Interviewer: Which surface of the target does the binder cover?

Designer: A patch of helices and loops, including the C-terminal tail, on an MbcA/ParS/Xre antitoxin family protein from Paenibacillus. The binder is a nanobody. Every structure and binding effect we discuss is computed, not measured.

Interviewer: The target sequence is: MSDIYDIYGEKYNKDSWQKFVDIHQELYDPIDPLLKTKMSQTTIPKDIQIVLLAKLGEYTFQWIERTIPALDHQTPLSYLQTEQGTNALRAAIMRMPN

The starting nanobody, numbered sequentially rather than by an antibody scheme, is: DVQLVESGGGLVQPGGSLRLSCAASGFPFSVYIMGWFRQAPGKEREFIGAITGINGRTYYAISERGRFTISRDNSKNTLYLQMNSLRPEDTAVYYCAAADFAATSVDDPSLYEYWGQGTLVTVSS

Here is the predicted structure of the unmutated complex.
């Protein structure tokens, strides 16, 4: 049985991720500074903060704590507990159809 | 608190058209992936199509290519299915469903968290 951590971690590409973050930067820049401040108080890495706020706005703060079927019924926060999990989350975010 | 309520079903003659609506409340509709499924008597639930929230991208089952159109209006929290050139084999209960933006397969019903009660479409002479 394949572990989602292993599958997404193996597919993680740092250069692809950085390009993905860069695409979202323009959507991130005009976001309400209060949301950026609230996000900076979390343990979420900055590059992921940029992408999540650009895509989800304020919903991000609920989403990171939700059990997500596509993430093997785990929370995004649970993935962020390890470097491997964090890279798996980056890869998973890039593969979402949105 | 989450509700998905389908409407617009009914009896229609072969070759006719029908527009289904799905009124949504209780979740952040604009970021959710919205899908249409159907289930004919004695058959398994079948994916019809989906539309993403963030970029509005549409996906259709190959068998429904060209006859059905999915759209959404985020200002009204409403999902639509326009069905044209209806056939007797389109007779089914039609369901709208909602999946978190993180869903990786829009045609996998197990990734859809919320489901409507369904609206019956009957295509018959």
């Amino acid at each position: 049985m394949s572990d989602i951590y292993d599958i997404y971690g193996e597919k993680y590409n740092k250069d692809s991720w950085q390009k993905f973050v860069d695409i979202h930067q323009e959507l991130y820049d005009p976001i309400d500074p209060l949301l950026k401040t609230k996000m900076s108080q979390t343990t979420i890495p900055k590059d992921i903060q940029i992408v999540l706020l650009a895509k989800l706005g304020e919903y991000t703060f609920q989403w990171i704590e939700r059990t997500i079927p596509a993430l093997d019924h785990q929370t995004p926060l649970s993935y962020l507990q390890t470097e491997q999990g964090t890279n798996a989350l980056r890869a998973a975010i890039m593969r979402m159809p949105n | 608190d989450v509700q998905l309520v389908e409407s617009g079903g009914g009896l229609v003659q072969p070759g006719g058209s029908l527009r289904l609506s799905c009124a949504a409340s209780g979740f952040p509709f604009s970021v959710y992936i919205m899908g249409w499924f159907r289930q004919a008597p004695g058959k398994e639930r079948e994916f019809i199509g989906a539309i993403t929230g963030i970029n509005g991208r549409t996906y259709y089952a190959i068998s429904e290519r060209g006859r059905f159109t999915i759209s959404r209006d985020n200002s009204k929290n409403t999902l639509y299915l326009q069905m044209n050139s209806l056939r007797p084999e389109d007779t089914a209960v039609y369901y709208c469903a909602a999946a978190d933006f993180a869903a990786t397969s829009v045609d996998d019903p197990s990734l859809y968290e919320y489901w409507g009660q369904g609206t019956l479409v009957t295509v018959s002479s």

Does mutating the binder's glycine 53 to serine, in CDR2, improve binding?

Designer: No, it is a predicted regression. The glycine backbone hydrogen-bonds to target Asn98, and with serine no reliable pose emerges. There may be little room for a side chain.

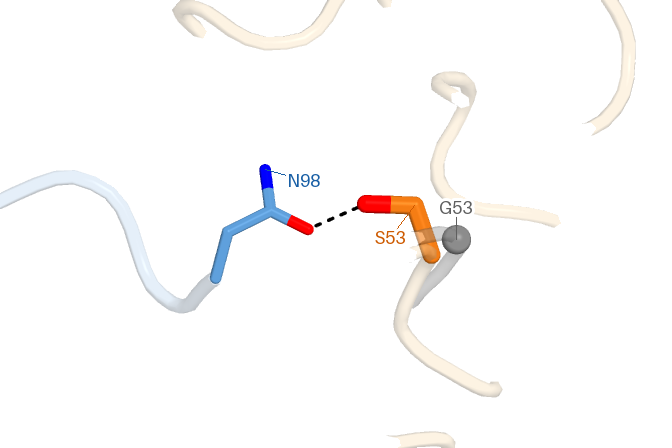
Glycine 53 to serine near target Asn98, with the old residue gray, the new orange and the target blue. Only one of the repeated predictions is pictured each time, with dashes for its possible hydrogen bonds; some don't hold up in repeat predictions, and the text doesn't count them.

Interviewer: Does the binder's tyrosine 59 to glutamate leave binding intact?

Designer: Yes, predicted binding is essentially untouched. This CDR2 position stops resting against target Pro97, so that contact looks dispensable. With no advantage to glutamate, tyrosine stays.

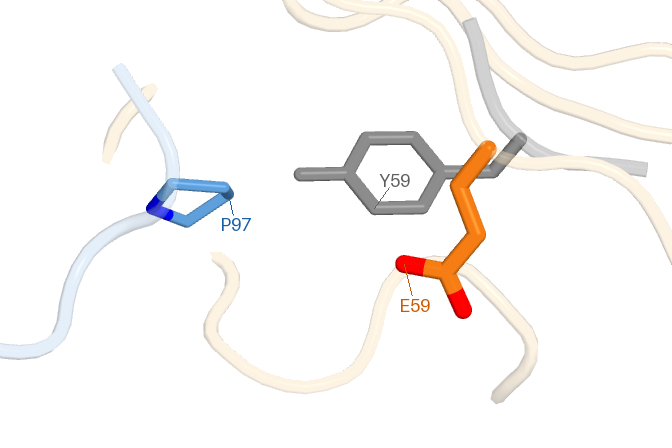
Binder tyrosine 59 to glutamate, beside target Pro97.

Interviewer: What is the net effect of phenylalanine 101 to aspartate, in CDR3?

Designer: A large predicted loss. The ring lies against target Leu56, Trp63, Met96 and Asn98, while the aspartate candidate cannot be placed with confidence. Burying a charge in this mostly greasy patch is probably costly.

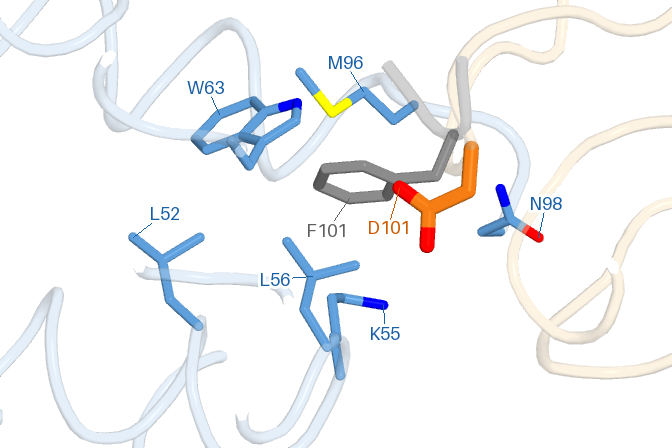
Phenylalanine 101 to aspartate, overlaid on the earlier pose, with target Leu56, Trp63 and Met96.

Interviewer: Is alanine 102 to isoleucine, with glutamate 113 to tyrosine, an improvement?

Designer: No, a severe predicted regression, with no dependable pose. In CDR3, the alanine nestles against target Trp63 and Met96, and the glutamate forms a salt bridge with target Arg66. Crowding, the lost charge or both could be responsible.

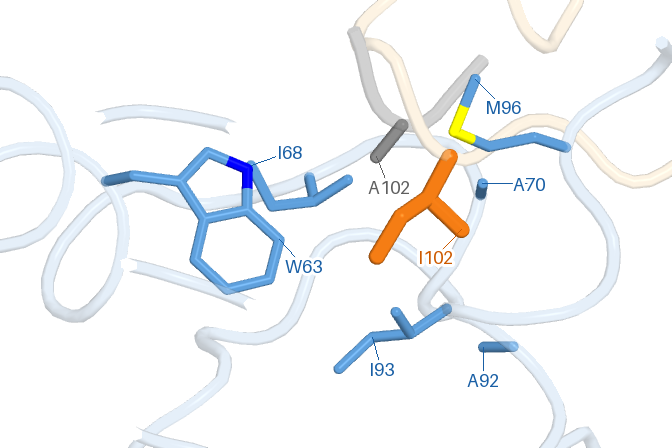
Alanine 102 to isoleucine, among target Trp63, Ile68 and Met96.

Interviewer: Does binding survive tyrosine 32 to leucine, in CDR1?

Designer: No, modelled binding is badly impaired and the pose becomes uncertain. The tyrosine hydrogen-bonds to target Tyr59 and Arg66. Leucine's side chain cannot, which likely explains the loss.

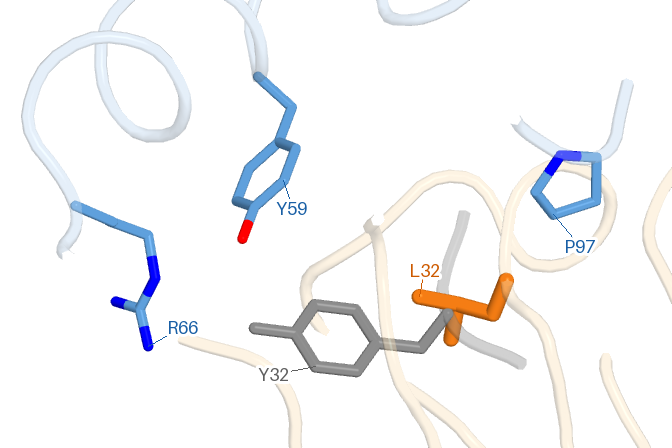
Tyrosine 32 to leucine, with target Tyr59, Arg66 and Pro97.

Interviewer: What does phenylalanine 101 to leucine do overall?

Designer: It has no net predicted effect and is not kept. Leucine still touches target Leu56, Trp63 and Met96, though its contacts with target Asn98 go, as does the packing of binder Ala102. An aromatic ring seems unnecessary here.

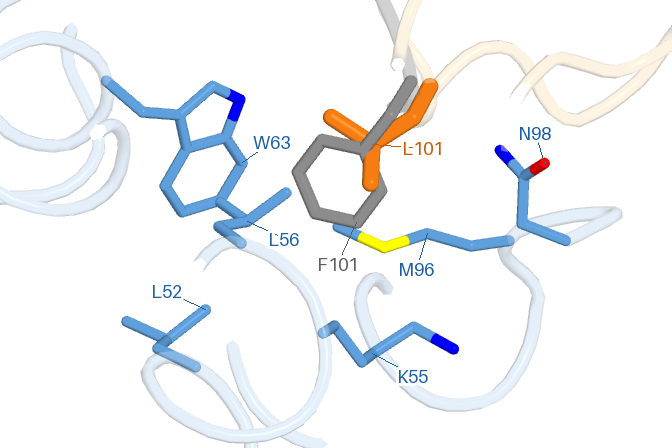
Phenylalanine 101 to leucine, with target Leu56, Trp63, Met96 and Asn98.

Interviewer: Does aspartate 100 to glutamate, with threonine 104 to alanine, improve binding?

Designer: No, this CDR3 pair is predicted to be far worse, with no convincing pose. The aspartate hydrogen-bonds to target Trp63, pairs with target Arg66 and touches target Ile68, whereas the threonine only grazes the surface. A longer acid may misalign that network, but the mutations are not separated here.

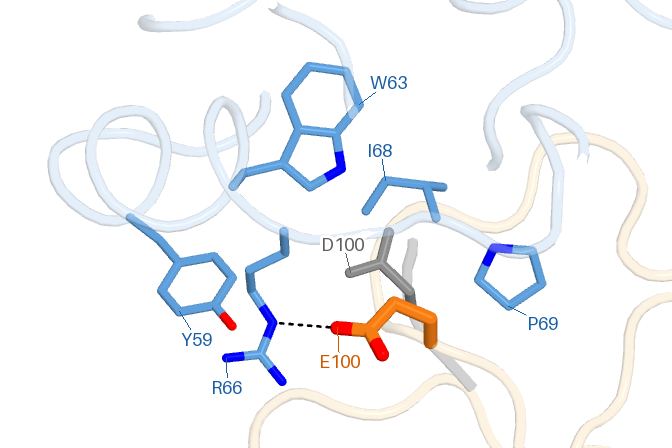
Aspartate 100 to glutamate, with target Trp63, Arg66 and Ile68.

Interviewer: Does valine 106 to threonine, in CDR3, preserve binding?

Designer: Yes, computed binding is about the same. Threonine has a similar shape and keeps the contact with target Pro97. Binder Asn55 gains a hydrogen bond to that proline's backbone without evident benefit, so valine stays.

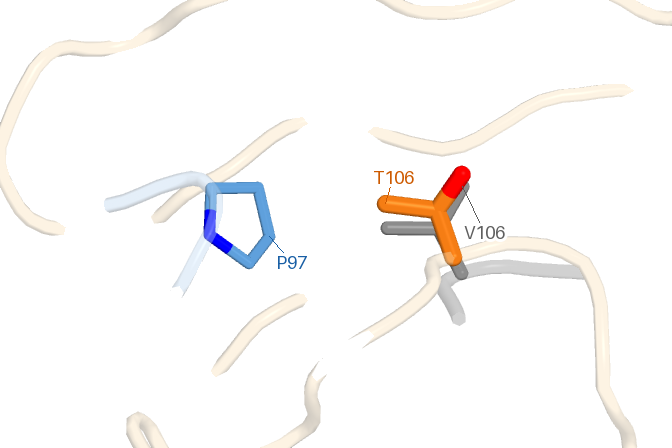
Valine 106 to threonine, beside target Pro97.

Interviewer: What is the net result of glutamate 113 to aspartate?

Designer: A loss in predicted binding. Both acids pair with target Arg66 and touch target Pro69, and contacts elsewhere are both gained and lost. They offer no clear explanation, though the shorter reach may strain the salt bridge.

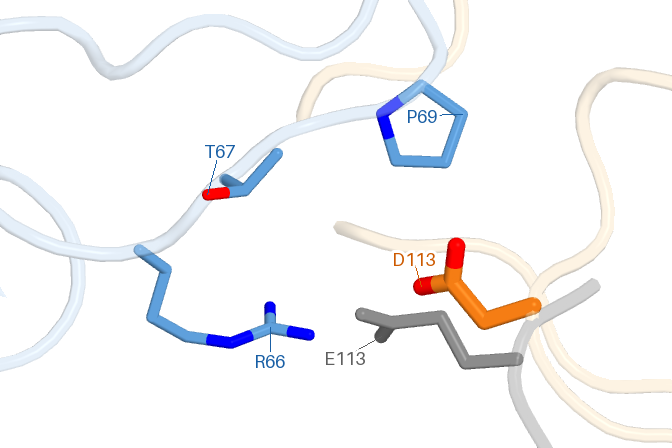
Glutamate 113 to aspartate, with target Arg66, Thr67 and Pro69.

Interviewer: Is tyrosine 32 to histidine, plus alanine 103 to tryptophan, a step forward?

Designer: No, a large predicted step back, without a trustworthy pose. Histidine may not reach the tyrosine's partners, target Tyr59 and Arg66. Tryptophan adds bulk in CDR3 where alanine just brushes target Ala70 and Pro97. Either could be at fault.

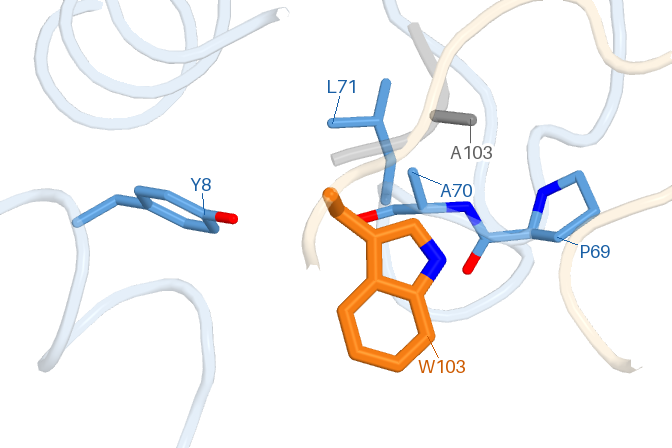
Alanine 103 to tryptophan, overlaid on the earlier pose, with target Tyr8, Pro69, Ala70 and Leu71.

Interviewer: Does phenylalanine 101 to proline leave binding intact?

Designer: Yes, and predicted binding improves, making this the best design so far. Proline keeps only the contact with target Leu56. Binder Gly53 and Ile54 lose their hydrogen bonds to target Asn98, while binder Asn55 gains one. Fewer contacts hardly explain a gain; perhaps proline stiffens CDR3 in a useful shape.

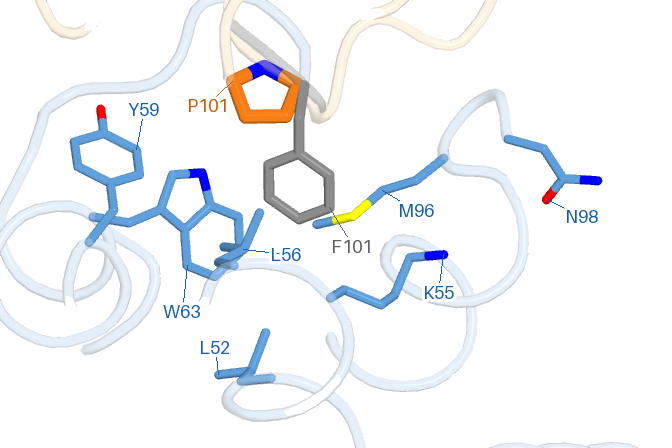
Phenylalanine 101 to proline, with target Leu56, Tyr59, Trp63 and Asn98.

Interviewer: On that background, what is the net effect of aspartate 100 to valine with threonine 104 to tryptophan?

Designer: A heavy predicted loss, and no settled pose. Valine cannot reproduce the aspartate's hydrogen bond to target Trp63, and tryptophan may be too large where threonine now meets target Arg95. Their shares of the damage are unknown.

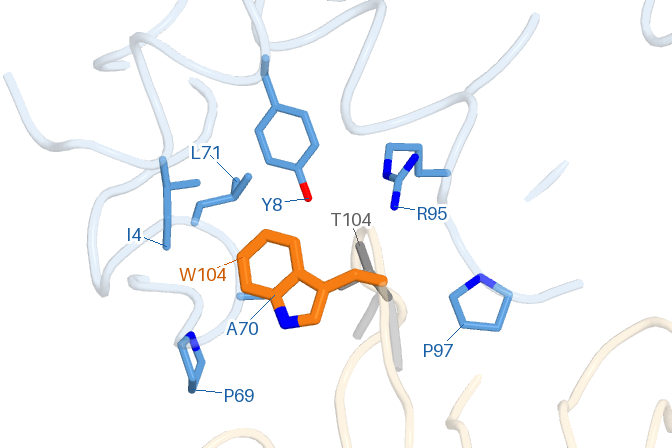
Threonine 104 to tryptophan, with target Tyr8, Arg95 and Pro97.

Interviewer: Does threonine 52 to asparagine, in CDR2, improve binding?

Designer: No, modelled binding weakens. Threonine lies against target Pro97 and Asn98, but asparagine keeps only the proline, and binder Val31 and Val106 also lose packing. The compact, branched side chain seems to fit the tail better.

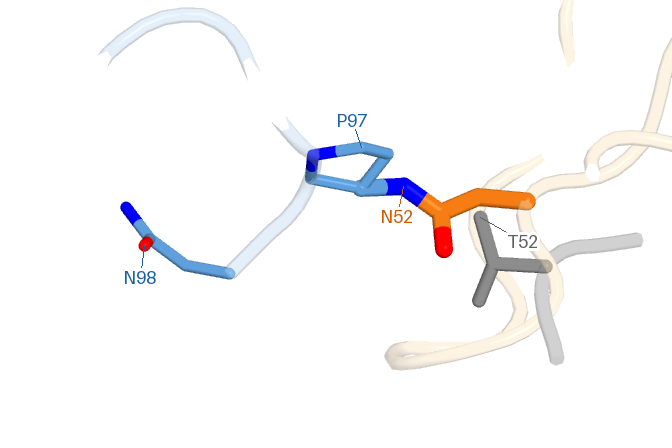
Threonine 52 to asparagine, with target Pro97 and Asn98.

Interviewer: Does binding hold up with proline 28 to phenylalanine and isoleucine 54 to glutamine?

Designer: Yes, it is predicted to improve, and both carry forward. In CDR1, phenylalanine keeps the contact with target Tyr59 and also reaches target Gln62. In CDR2, glutamine gives up isoleucine's packing against target Lys55. Binder Asp100 gains a hydrogen bond to target Tyr59. The broader ring may help, but neither mutation can be credited alone.

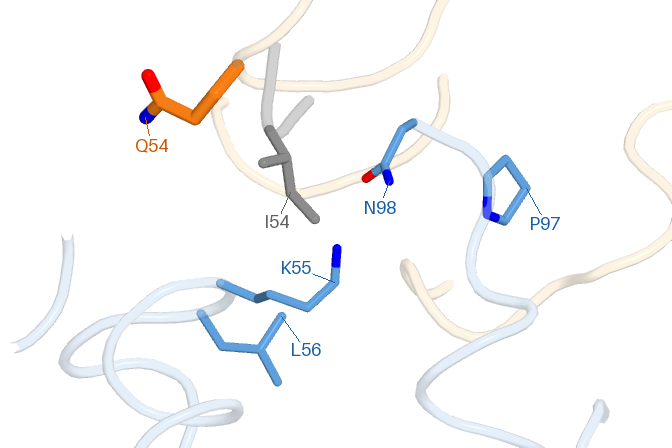
Isoleucine 54 to glutamine, with target Lys55, Leu56, Pro97 and Asn98.

Interviewer: What is the net effect of glutamate 113 to tyrosine by itself?

Designer: A large predicted loss. Tyrosine touches target Arg66 and Pro69 and hydrogen-bonds to the backbone of target Thr67. However, the arginine loses its salt bridges to both this position and binder Asp100. New neutral contacts apparently cannot replace that charge pairing.

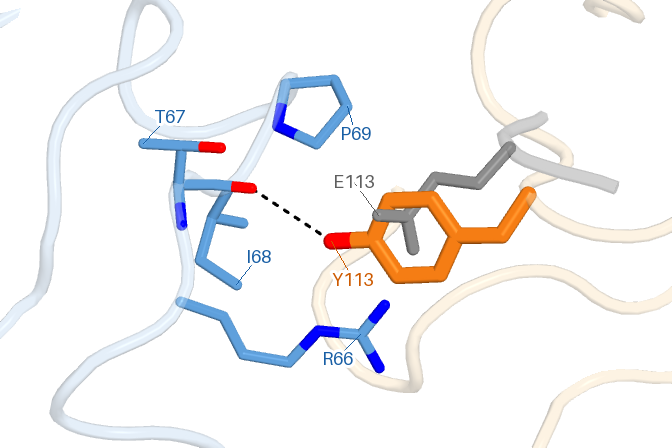
Glutamate 113 to tyrosine, with target Arg66, Thr67, Ile68 and Pro69.

Interviewer: Is threonine 104 to alanine, alone, an improvement?

Designer: Yes, a predicted improvement, and it joins the best design so far. Both residues touch target Arg95, so the contacts give no reason; a smaller side chain may simply sit more easily. This also points to glutamate at binder position 100 as the trouble in the earlier pair, although the background differs.

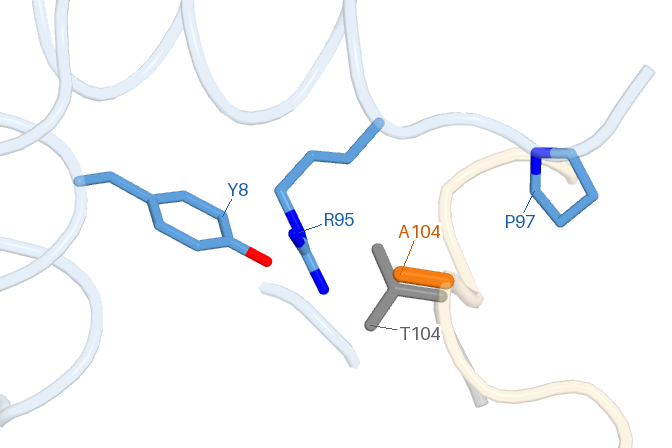
Threonine 104 to alanine, with target Tyr8, Arg95 and Pro97.

Interviewer: Does leucine 111 to glutamate, in CDR3, leave binding intact?

Designer: No, it impairs predicted binding. Leucine covers target Pro69 and Ala70, which glutamate scarcely reaches, and a hydrogen bond that binder Gln54 now makes to target Lys55 disappears. Those nonpolar target residues probably suit a hydrophobic partner.

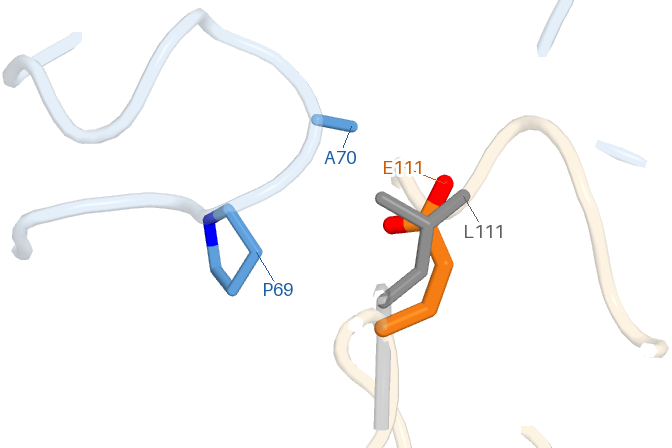
Leucine 111 to glutamate, with target Pro69 and Ala70.

Interviewer: What does glycine 53 to serine do to the best design so far?

Designer: It gives a net predicted loss. Neither residue makes a lasting target contact here, so the cause is unclear. Since serine hurts in both backgrounds, CDR2 may need glycine's backbone freedom.

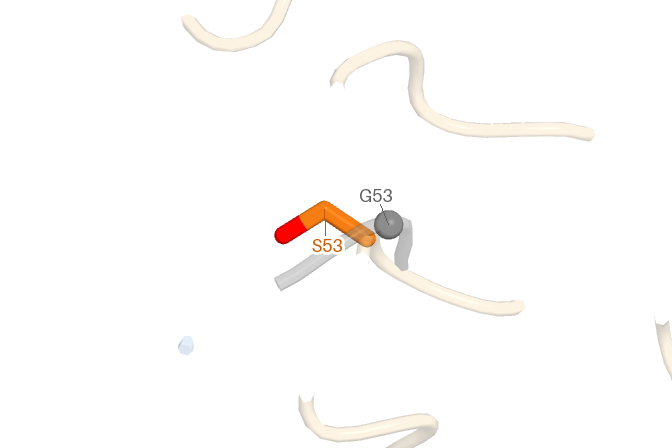
Glycine 53 to serine, with no target residue near enough to draw.

Interviewer: Which design comes out best overall?

Designer: The one combining proline 28 to phenylalanine, isoleucine 54 to glutamine, phenylalanine 101 to proline and threonine 104 to alanine. It is predicted to bind far better than the start, with moderate confidence in its interface.

Its sequence is: DVQLVESGGGLVQPGGSLRLSCAASGFFFSVYIMGWFRQAPGKEREFIGAITGQNGRTYYAISERGRFTISRDNSKNTLYLQMNSLRPEDTAVYYCAAADPAAASVDDPSLYEYWGQGTLVTVSS

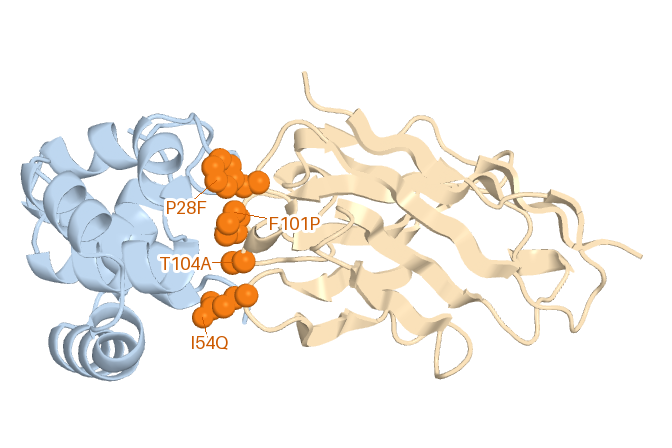
The final complex, with the target pale blue, the binder pale orange and the mutated side chains as orange spheres.

Interviewer: So what does this target want from a binder?

Designer: The predictions favor a polar network around target Tyr59, Trp63 and Arg66, supplied by binder Tyr32, Asp100 and Glu113, with each acid kept at its length. Nonpolar packing surrounds it: binder Phe28 on target Tyr59, binder Pro101 on target Leu56, and binder Leu111 on target Pro69 and Ala70. Binder Ile33, Thr52 and Val106 gather around target Pro97.

They also favor small residues at binder positions 53 and 104. They disfavor an acid at 101 or 111, losing the charge at 113 and replacing the tyrosine at 32. Bulk at 102 to 104 looks risky too, though that evidence comes only from paired mutations.